# Editing a nanobody against ribosomal protein bL25

The surface this nanobody covered was made of β-strands and neighbouring loops, with tyrosines and aliphatic side chains lying among polar and charged ones. It belongs to large ribosomal subunit protein bL25 from the Parcubacteria group. All structures and outcomes here came from a structural model and remain plausible but untested predictions.

Target sequence: MSEKIELQAQSRDAKKEKVNSVRAEGFIPAVVYGTGLPSISVKVKETEFGKVFAKAGETNLIELIIDGKAERVLVYDVSKNPIKRKIESIDFIRVDMKKKITVEIPLVFVGEARAVKDLGGFLVRNADHVEVECLPEDLINQIEVDVSALKEIEDSVKMSDLKLPAGVELTSVSDEVLAIVIKQEVEEEEPVAAAEVPVEAEKEKENKEAAK

Starting nanobody: QVQLQESGGGLVQAGGSLRLSCAASGHTSSIYATGWFRQAPGKEREFVGAIIKITGDTSYADSVKDRFTISRDNAKNTVYLEMNNLKPEDTAVYYCAAVTRPIDELYDPNLYDYWGQGTQVTVSS

In silico complex, binder last:
Amino acid sequence: MSEKIELQAQSRDAKKEKVNSVRAEGFIPAVVYGTGLPSISVKVKETEFGKVFAKAGETNLIELIIDGKAERVLVYDVSKNPIKRKIESIDFIRVDMKKKITVEIPLVFVGEARAVKDLGGFLVRNADHVEVECLPEDLINQIEVDVSALKEIEDSVKMSDLKLPAGVELTSVSDEVLAIVIKQEVEEEEPVAAAEVPVEAEKEKENKEAAK
Amino acid sequence: QVQLQESGGGLVQAGGSLRLSCAASGHTSSIYATGWFRQAPGKEREFVGAIIKITGDTSYADSVKDRFTISRDNAKNTVYLEMNNLKPEDTAVYYCAAVTRPIDELYDPNLYDYWGQGTQVTVSS
Repeated sequence: MSEKIELQAQSRDAKKEKVNSVRAEGFIPAVVYGTGLPSISVKVKETEFGKVFAKAGETNLIELIIDGKAERVLVYDVSKNPIKRKIESIDFIRVDMKKKITVEIPLVFVGEARAVKDLGGFLVRNADHVEVECLPEDLINQIEVDVSALKEIEDSVKMSDLKLPAGVELTSVSDEVLAIVIKQEVEEEEPVAAAEVPVEAEKEKENKEAAK
Repeated sequence: QVQLQESGGGLVQAGGSLRLSCAASGHTSSIYATGWFRQAPGKEREFVGAIIKITGDTSYADSVKDRFTISRDNAKNTVYLEMNNLKPEDTAVYYCAAVTRPIDELYDPNLYDYWGQGTQVTVSS
């Protein structure tokens, strides 16, 4: 079920409200860009944005309610303090619901390739996003790529194999390889020798796990 | 990093049309907006128009509004400037530029991080 994602915001006067004061009051300073119009400075409650961003990410629409007036936006960028794990600022971009937008959508590889499982192949992922064009209402969070159909070494998933919902189109004209199974030609790193190897085998190395 | 290359310039009679191309390469997915600027000899660089990548929204200088159109072909990573009803005062070197962060003032050349080499457009009377 598709849910509407709303976020309450308050306009702010960037000349009179310093960003440190905004943050001290439990808000995140933000700016709304887009359409060639002057940006609007706003603030949103930190706790509310955290909930909304977990649902919306950068690829879902948000209905941003600024002093009671709604705007349709995407999150363009979020600035975080990685040490304190706090969001320090947000950039939103306005979208026109009647015009197509161009965005990158993450790929999520699902399933288990037979060529990897049964034939000892190694799955190489060549892409983690694809660029699409769609109306904002048709926007999706991710594209699942099922690799279970890859039965043989050198089988691949290409852009033409993607299953896209109605209204979502790839912008690329080339049929790029998104993932491919290759023959594993690794000289095996020896696992750490068993405890019985001549060199005091109790534990060494290890190696163990690396390649596989 | 983004690299830009303009093409399509040349000599055209007044009243004629020309289409310029700005081909982008490198980290093109990071582009927020692409702008067109022009500079006539002895004059300052002047804003012509810009397009925002995500939304496709365009803006234009008043002097070229209704005569010039910016469009894009995302599959080719190319932005176009279609110039119609050209006048001798449109004679200039035309540059494309890109910025990889949101900006308000799409007309301000100082906000653009990446620039092409320029292509000459000459309009004869």

Numbering runs sequentially along each chain, without an antibody scheme. Every edit was made in the binder, on the best design so far, here called the working design.

At the start, the binder's CDR2 lay against target Y76, I93 and I101, with salt bridges to target K99 and E131. CDR1 met target Y76, I93 and E104, while CDR3 reached Y33, Y76, D91, P38 and S39. The framework touched target T102, T171 and V173.

## Design 1: I54→P + I103→V

I54→P + I103→V made predicted binding weaker. In CDR2, I54 had rested against target Y76 and I101. Proline traded these for I93, keeping the backbone hydrogen bond to target T102, while binder R72 lost its own bond to that threonine. The compact ring may have lacked reach. In CDR3, valine only grazed target Y33, as isoleucine had.

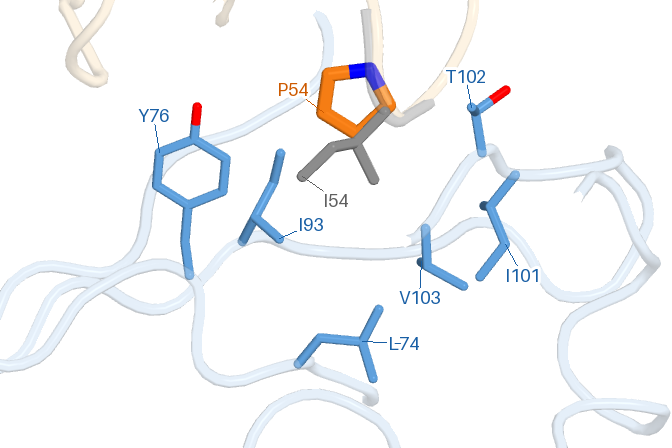
I54→P among target Y76, I93, I101 and T102, with the old side chain in gray, the new in orange and the target's residues in blue. Only one of the repeated predictions is pictured each time, with dashes for its possible hydrogen bonds; the text goes by what most predictions agree on, which may be fewer bonds.

## Design 2: I54→Q + I103→Q

Taking on I54→Q + I103→Q cost the binder some of its predicted affinity. Q54 kept the backbone bond but exchanged target Y76 and I101 for I93 and V103. A polar amide probably sat poorly among those hydrophobic side chains. Binder Q103 remained at the fringe of target Y33.

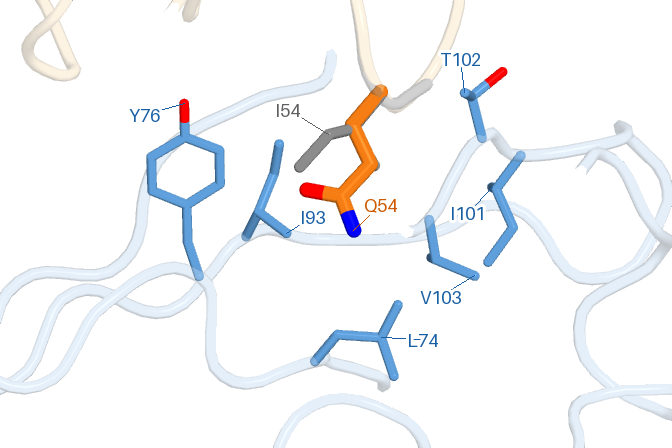
I54→Q beside target Y76, I93, I101 and V103.

## Design 3: I54→Y + L106→P

By the model's reckoning, I54→Y + L106→P gave a far weaker binder than the working design. The complex could not be placed reliably, leaving no new contacts to read. Tyrosine may have been too bulky for the space by target Y76 and I101. Binder L106 had no lasting target contact, but proline there could have distorted CDR3.

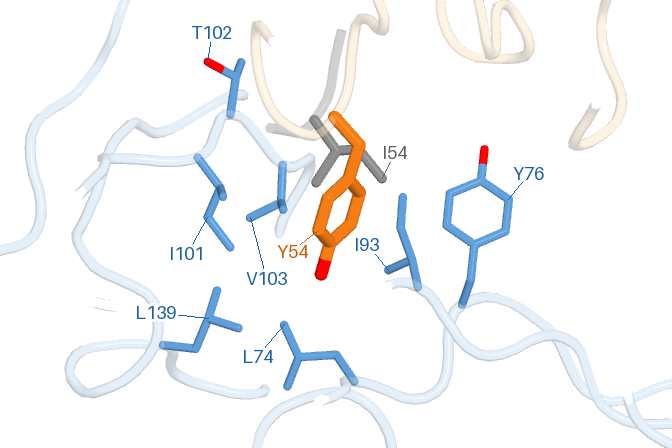
I54→Y with target L74, Y76, I93 and I101.

## Design 4: S29→N + T55→D

Against the working design, S29→N + T55→D ranked far lower for predicted binding, and its position on the target was uncertain. In CDR1, S29 had hydrogen-bonded to target E104; in CDR2, T55 had leaned on target I93. Putting a carboxylate against isoleucine could be costly, although the asparagine may also have contributed.

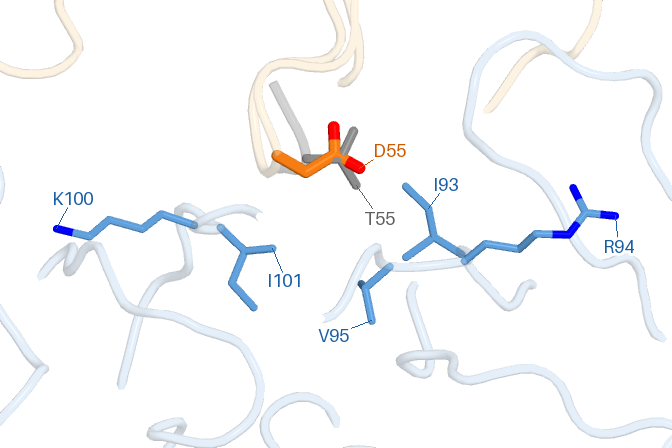
T55→D near target I93, R94 and V95, with the variant laid onto the earlier design's pose.

## Design 5: I52→L + P102→N

With I52→L + P102→N present, the binder's modelled hold loosened greatly, and no trustworthy arrangement emerged. Binder I52 had only brushed target G34, T35 and I93, whereas P102 in CDR3 had nestled against Y33, Y76 and D91. Replacing a rigid, nonpolar ring beside the tyrosines with a flexible amide seemed the likelier cause.

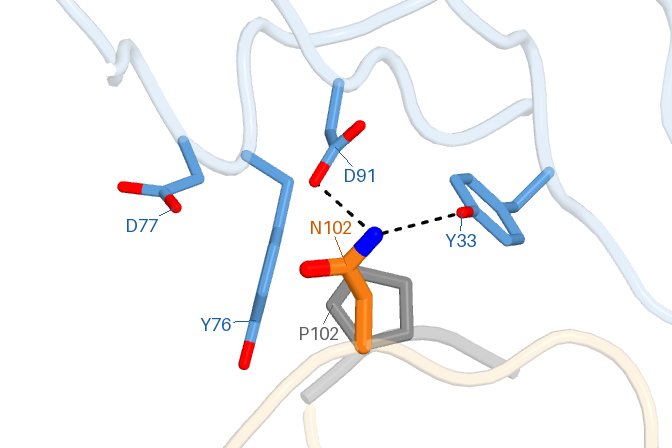
P102→N beside target Y33, Y76 and D91.

## Design 6: S30→D + I54→L

S30→D + I54→L made predicted binding stronger. Leucine kept the contacts with target Y76 and I101 and the backbone bond to T102, and added L74, I93 and V103. Branching one carbon farther out apparently let it fill this hydrophobic pocket better. In CDR1, D30 skimmed target Y76 just as serine had. The contacts pointed to leucine, though the edits were not separated. Both entered the working design.

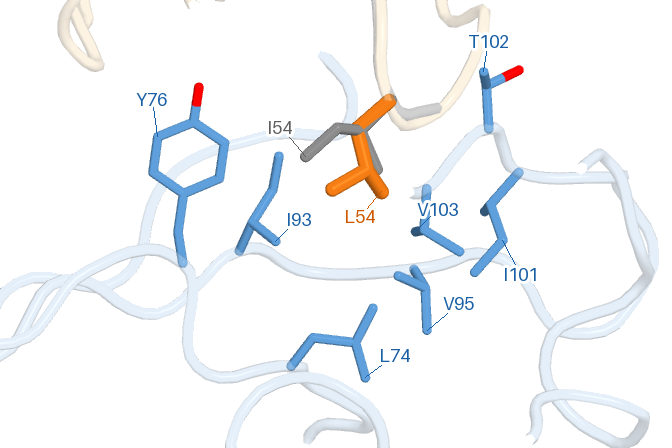
I54→L among target L74, Y76, I93, I101 and V103.

## Design 7: Y32→M + L54→I

Adopting Y32→M + L54→I brought a large loss of predicted binding, with no dependable placement. Isoleucine at 54 had supported a defined complex in the starting design, so suspicion fell mainly on the CDR1 edit. Binder Y32 had lain against target Y76 and I93, and methionine may have been a poor substitute for its broad, flat ring.

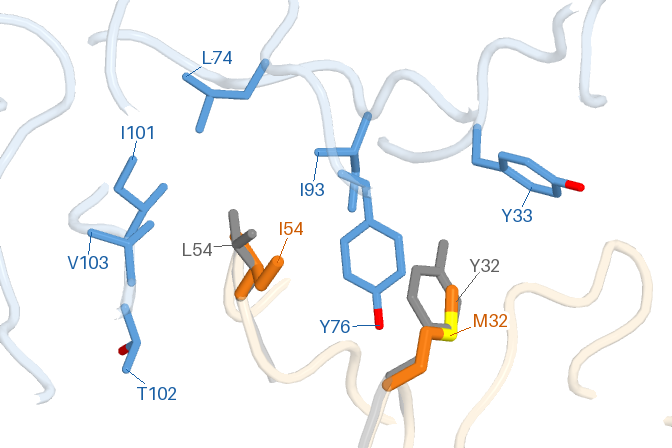
L54→I and Y32→M near target Y33, Y76, I93 and I101.

## Design 8: I52→F + L54→F

The model judged I52→F + L54→F a far weaker binder than the working design and could not settle on how it docked. One phenyl ring replaced the leucine in the pocket, and the other an isoleucine on the outskirts of target G34, T35 and I93. Crowding was plausible, as with tyrosine at 54, but either ring could have been responsible.

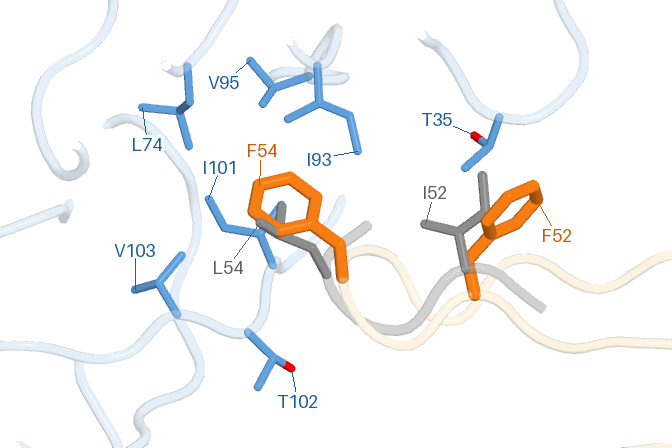
L54→F and I52→F beside target T35, L74, I93 and I101.

## Design 9: L54→K + P102→W

Benchmarked against the working design, L54→K + P102→W ranked far lower for computed binding, and its docking was unresolved. Lysine would have brought a charge into the hydrophobic pocket, while tryptophan would have needed much more room than proline beside target Y33, Y76 and D91. Either might have been enough.

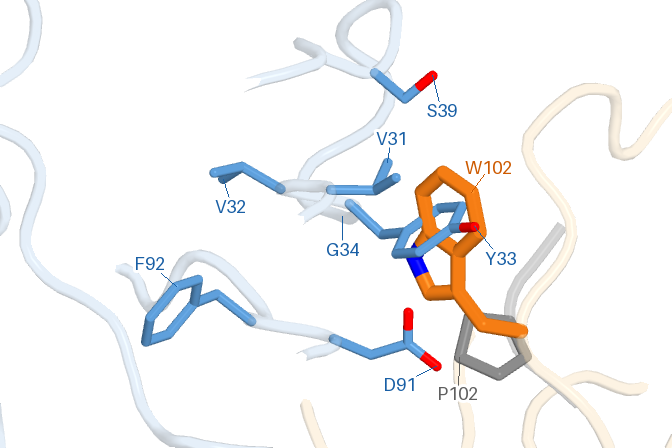
P102→W near target Y33, S39 and D91, with the variant laid onto the earlier design's pose.

## Design 10: K53→E + D57→L

Once K53→E + D57→L were in place, the predicted grip slackened sharply, leaving no credible binding geometry. Binder K53 had formed a salt bridge with target E131. Binder D57 had formed another with target K99, while touching T35 and hydrogen-bonding to its backbone. The edits removed both charge pairings from CDR2, and glutamate would probably have repelled E131.

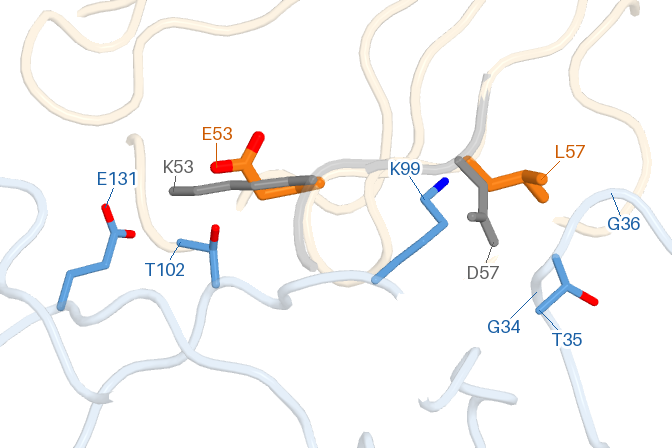
D57→L and K53→E with target T35, K99 and E131, the variant laid onto the earlier design's pose.

## Design 11: I52→L + I103→F

I52→L + I103→F weakened predicted binding. Binder L52 still brushed target G34 and T35 but slipped away from I93, and F103 gained no real purchase on target Y33. Such small contact changes did not explain the loss. The complex did stay defined with L52, which added to the suspicion on P102→N in design 5.

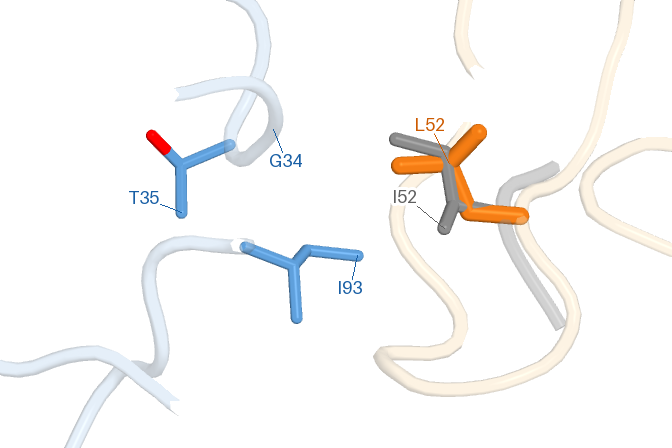
I52→L beside target G34, T35 and I93.

## Design 12: D57→E + I103→L

With D57→E + I103→L, the result was a loss of predicted binding. Glutamate kept the contacts with target T35 and gained a hydrogen bond to the backbone of G36, but lost the salt bridge to K99. The extra methylene probably carried the charge out of position. Binder L103 stayed marginal to target Y33.

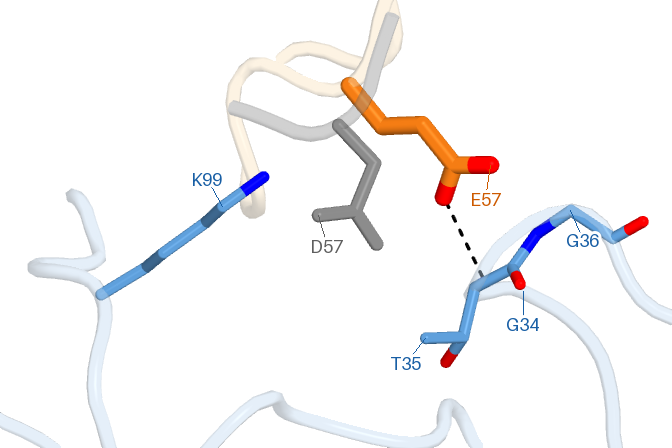
D57→E near target T35, G36 and K99.

## Design 13: P102→F + D104→W

By the model's estimate, P102→F + D104→W bound far more weakly than the working design, with no well-defined orientation. In CDR3, D104 had rested on target P38 and S39, hydrogen-bonding to the serine's side chain and backbone. Tryptophan could not accept those bonds as a carboxylate does, and phenylalanine may have crowded the target tyrosines beside the proline's site.

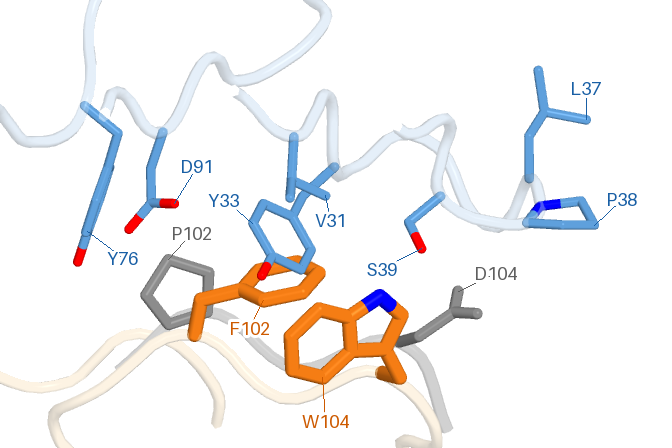
D104→W and P102→F near target Y33, P38, S39 and Y76, with the variant laid onto the earlier design's pose.

## Design 14: L54→M + E105→R

Set against the working design, L54→M + E105→R ranked higher for predicted binding. Methionine kept target Y76, I93, V103 and the backbone bond to T102, but gave up L74 and I101. Binder D104 also lost its bond to the backbone of target S39, and neither residue at binder position 105 touched the target consistently.

The contacts therefore did not explain the gain. Methionine's flexibility might have eased the fit, or the charge reversal in CDR3 might have suited acidic target residues at longer range. Both edits were carried forward.

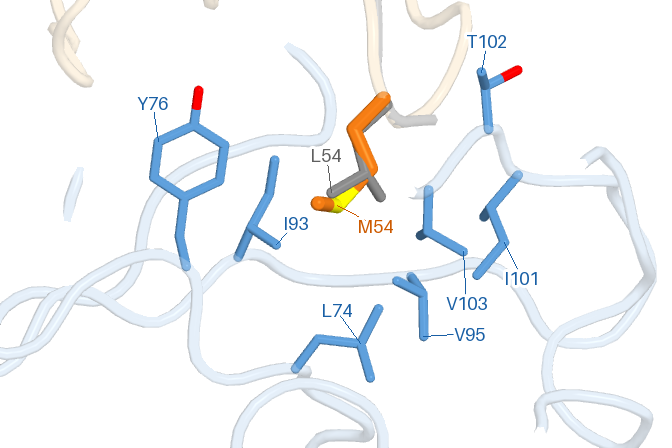
L54→M among target L74, Y76, I93, I101 and V103.

## Design 15: D57→N + P102→L

Given D57→N + P102→L, the binder's hold was predicted to loosen greatly. Asparagine still touched target T35 but lost the bond to its backbone, and the K99 salt bridge became a neutral hydrogen bond. Leucine met target Y33, Y76 and D91 just as proline had. Elsewhere, binder M54 reached target L74, and framework N74 shifted its packing from target T171 to T102. The lost charge, a less rigid CDR3, or both could have accounted for the drop.

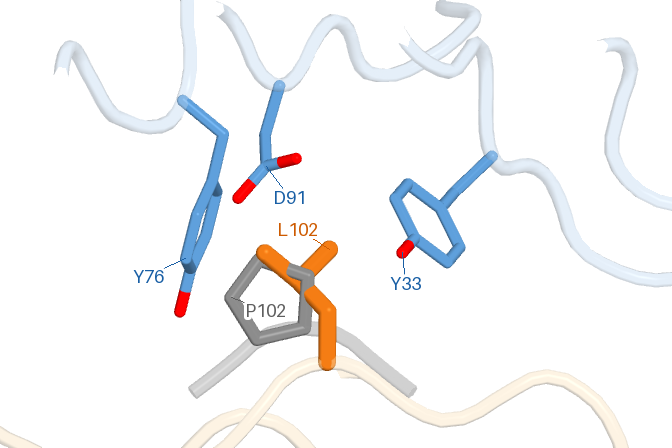
P102→L against target Y33, Y76 and D91.

## Design 16: D30→S + L106→F

D30→S + L106→F strengthened predicted binding. The restored serine only skimmed target Y76, like the aspartate before it, and binder F106 stayed as detached from the target as leucine had. However, binder D104 recovered its hydrogen bond to the backbone of target S39. Phenylalanine may have steadied CDR3, although the serine could also have helped. Both edits passed into the working design.

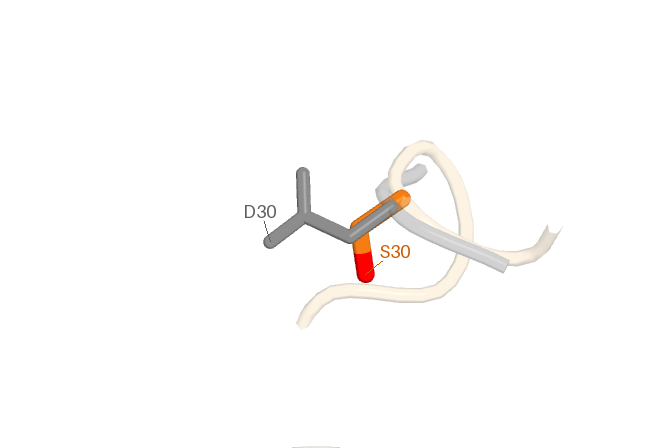
D30→S, with no target residue close enough to be drawn.

## Design 17: M54→L + D57→W

Introducing M54→L + D57→W led to a large fall in predicted binding. Leucine gained target L74 and I101, lost I93, and kept Y76, V103 and the backbone bond to T102. Tryptophan lay against target T35 and G36 but had neither the T35 hydrogen bond nor the K99 salt bridge. Binder N74 also left target T171. Since leucine at 54 had been well tolerated earlier, losing the aspartate was the likelier cause.

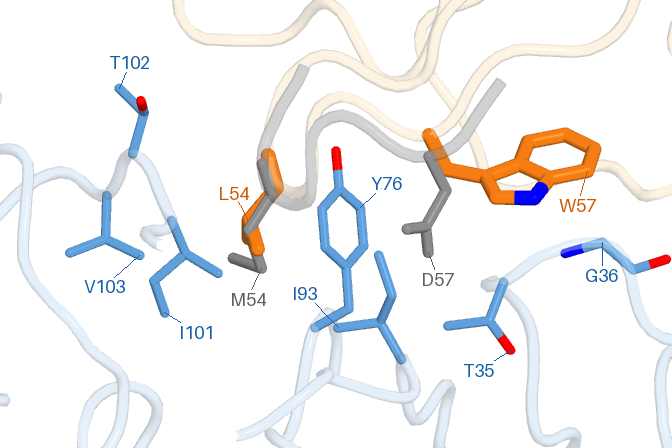
M54→L and D57→W with target T35, G36, Y76 and I101.

## The final design

Design 16 was the best overall, with a confidently modelled interface and far better predicted binding than the start. Its net edits were I54→M + E105→R + L106→F, and only the methionine made steady contact with the target.

Final nanobody: QVQLQESGGGLVQAGGSLRLSCAASGHTSSIYATGWFRQAPGKEREFVGAIIKMTGDTSYADSVKDRFTISRDNAKNTVYLEMNNLKPEDTAVYYCAAVTRPIDRFYDPNLYDYWGQGTQVTVSS

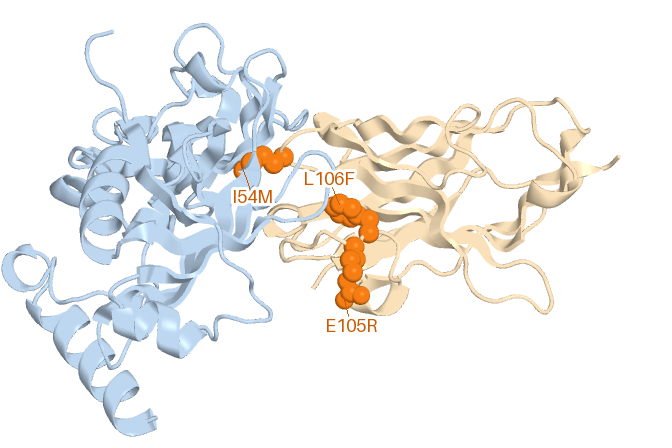
The whole final complex, with the target in pale blue, the binder in pale orange and the side chains that differ from the start as orange spheres.

## What this target wants from a binder

The predictions favor a hydrophobic, non-aromatic side chain at binder position 54, methionine or leucine, reaching toward target Y76, I93 and V103 while its backbone bonds to T102. Designs with proline, glutamine, lysine or an aromatic ring there all fared worse. Around that pocket, they favor keeping binder Y32 against target Y76 and I93, T55 against I93, and the compact P102 against Y33, Y76 and D91.

At the polar rim, they favor binder K53 opposite target E131, D104 at target S39, and specifically aspartate at 57. Every replacement of D57 that could be placed lost the salt bridge to target K99, even glutamate. Binder S29 by target E104 and framework N74 by target T102 and T171 completed the interface.

The predictions argue against reversing or neutralizing those charges, adding bulk at binder 52, 54 or 102, or putting charge against the hydrophobic patch. No design that replaced binder I103 improved, whereas R105 and F106 accompanied gains without lasting target contacts. Because all edits came in pairs, each single-residue preference remains an inference.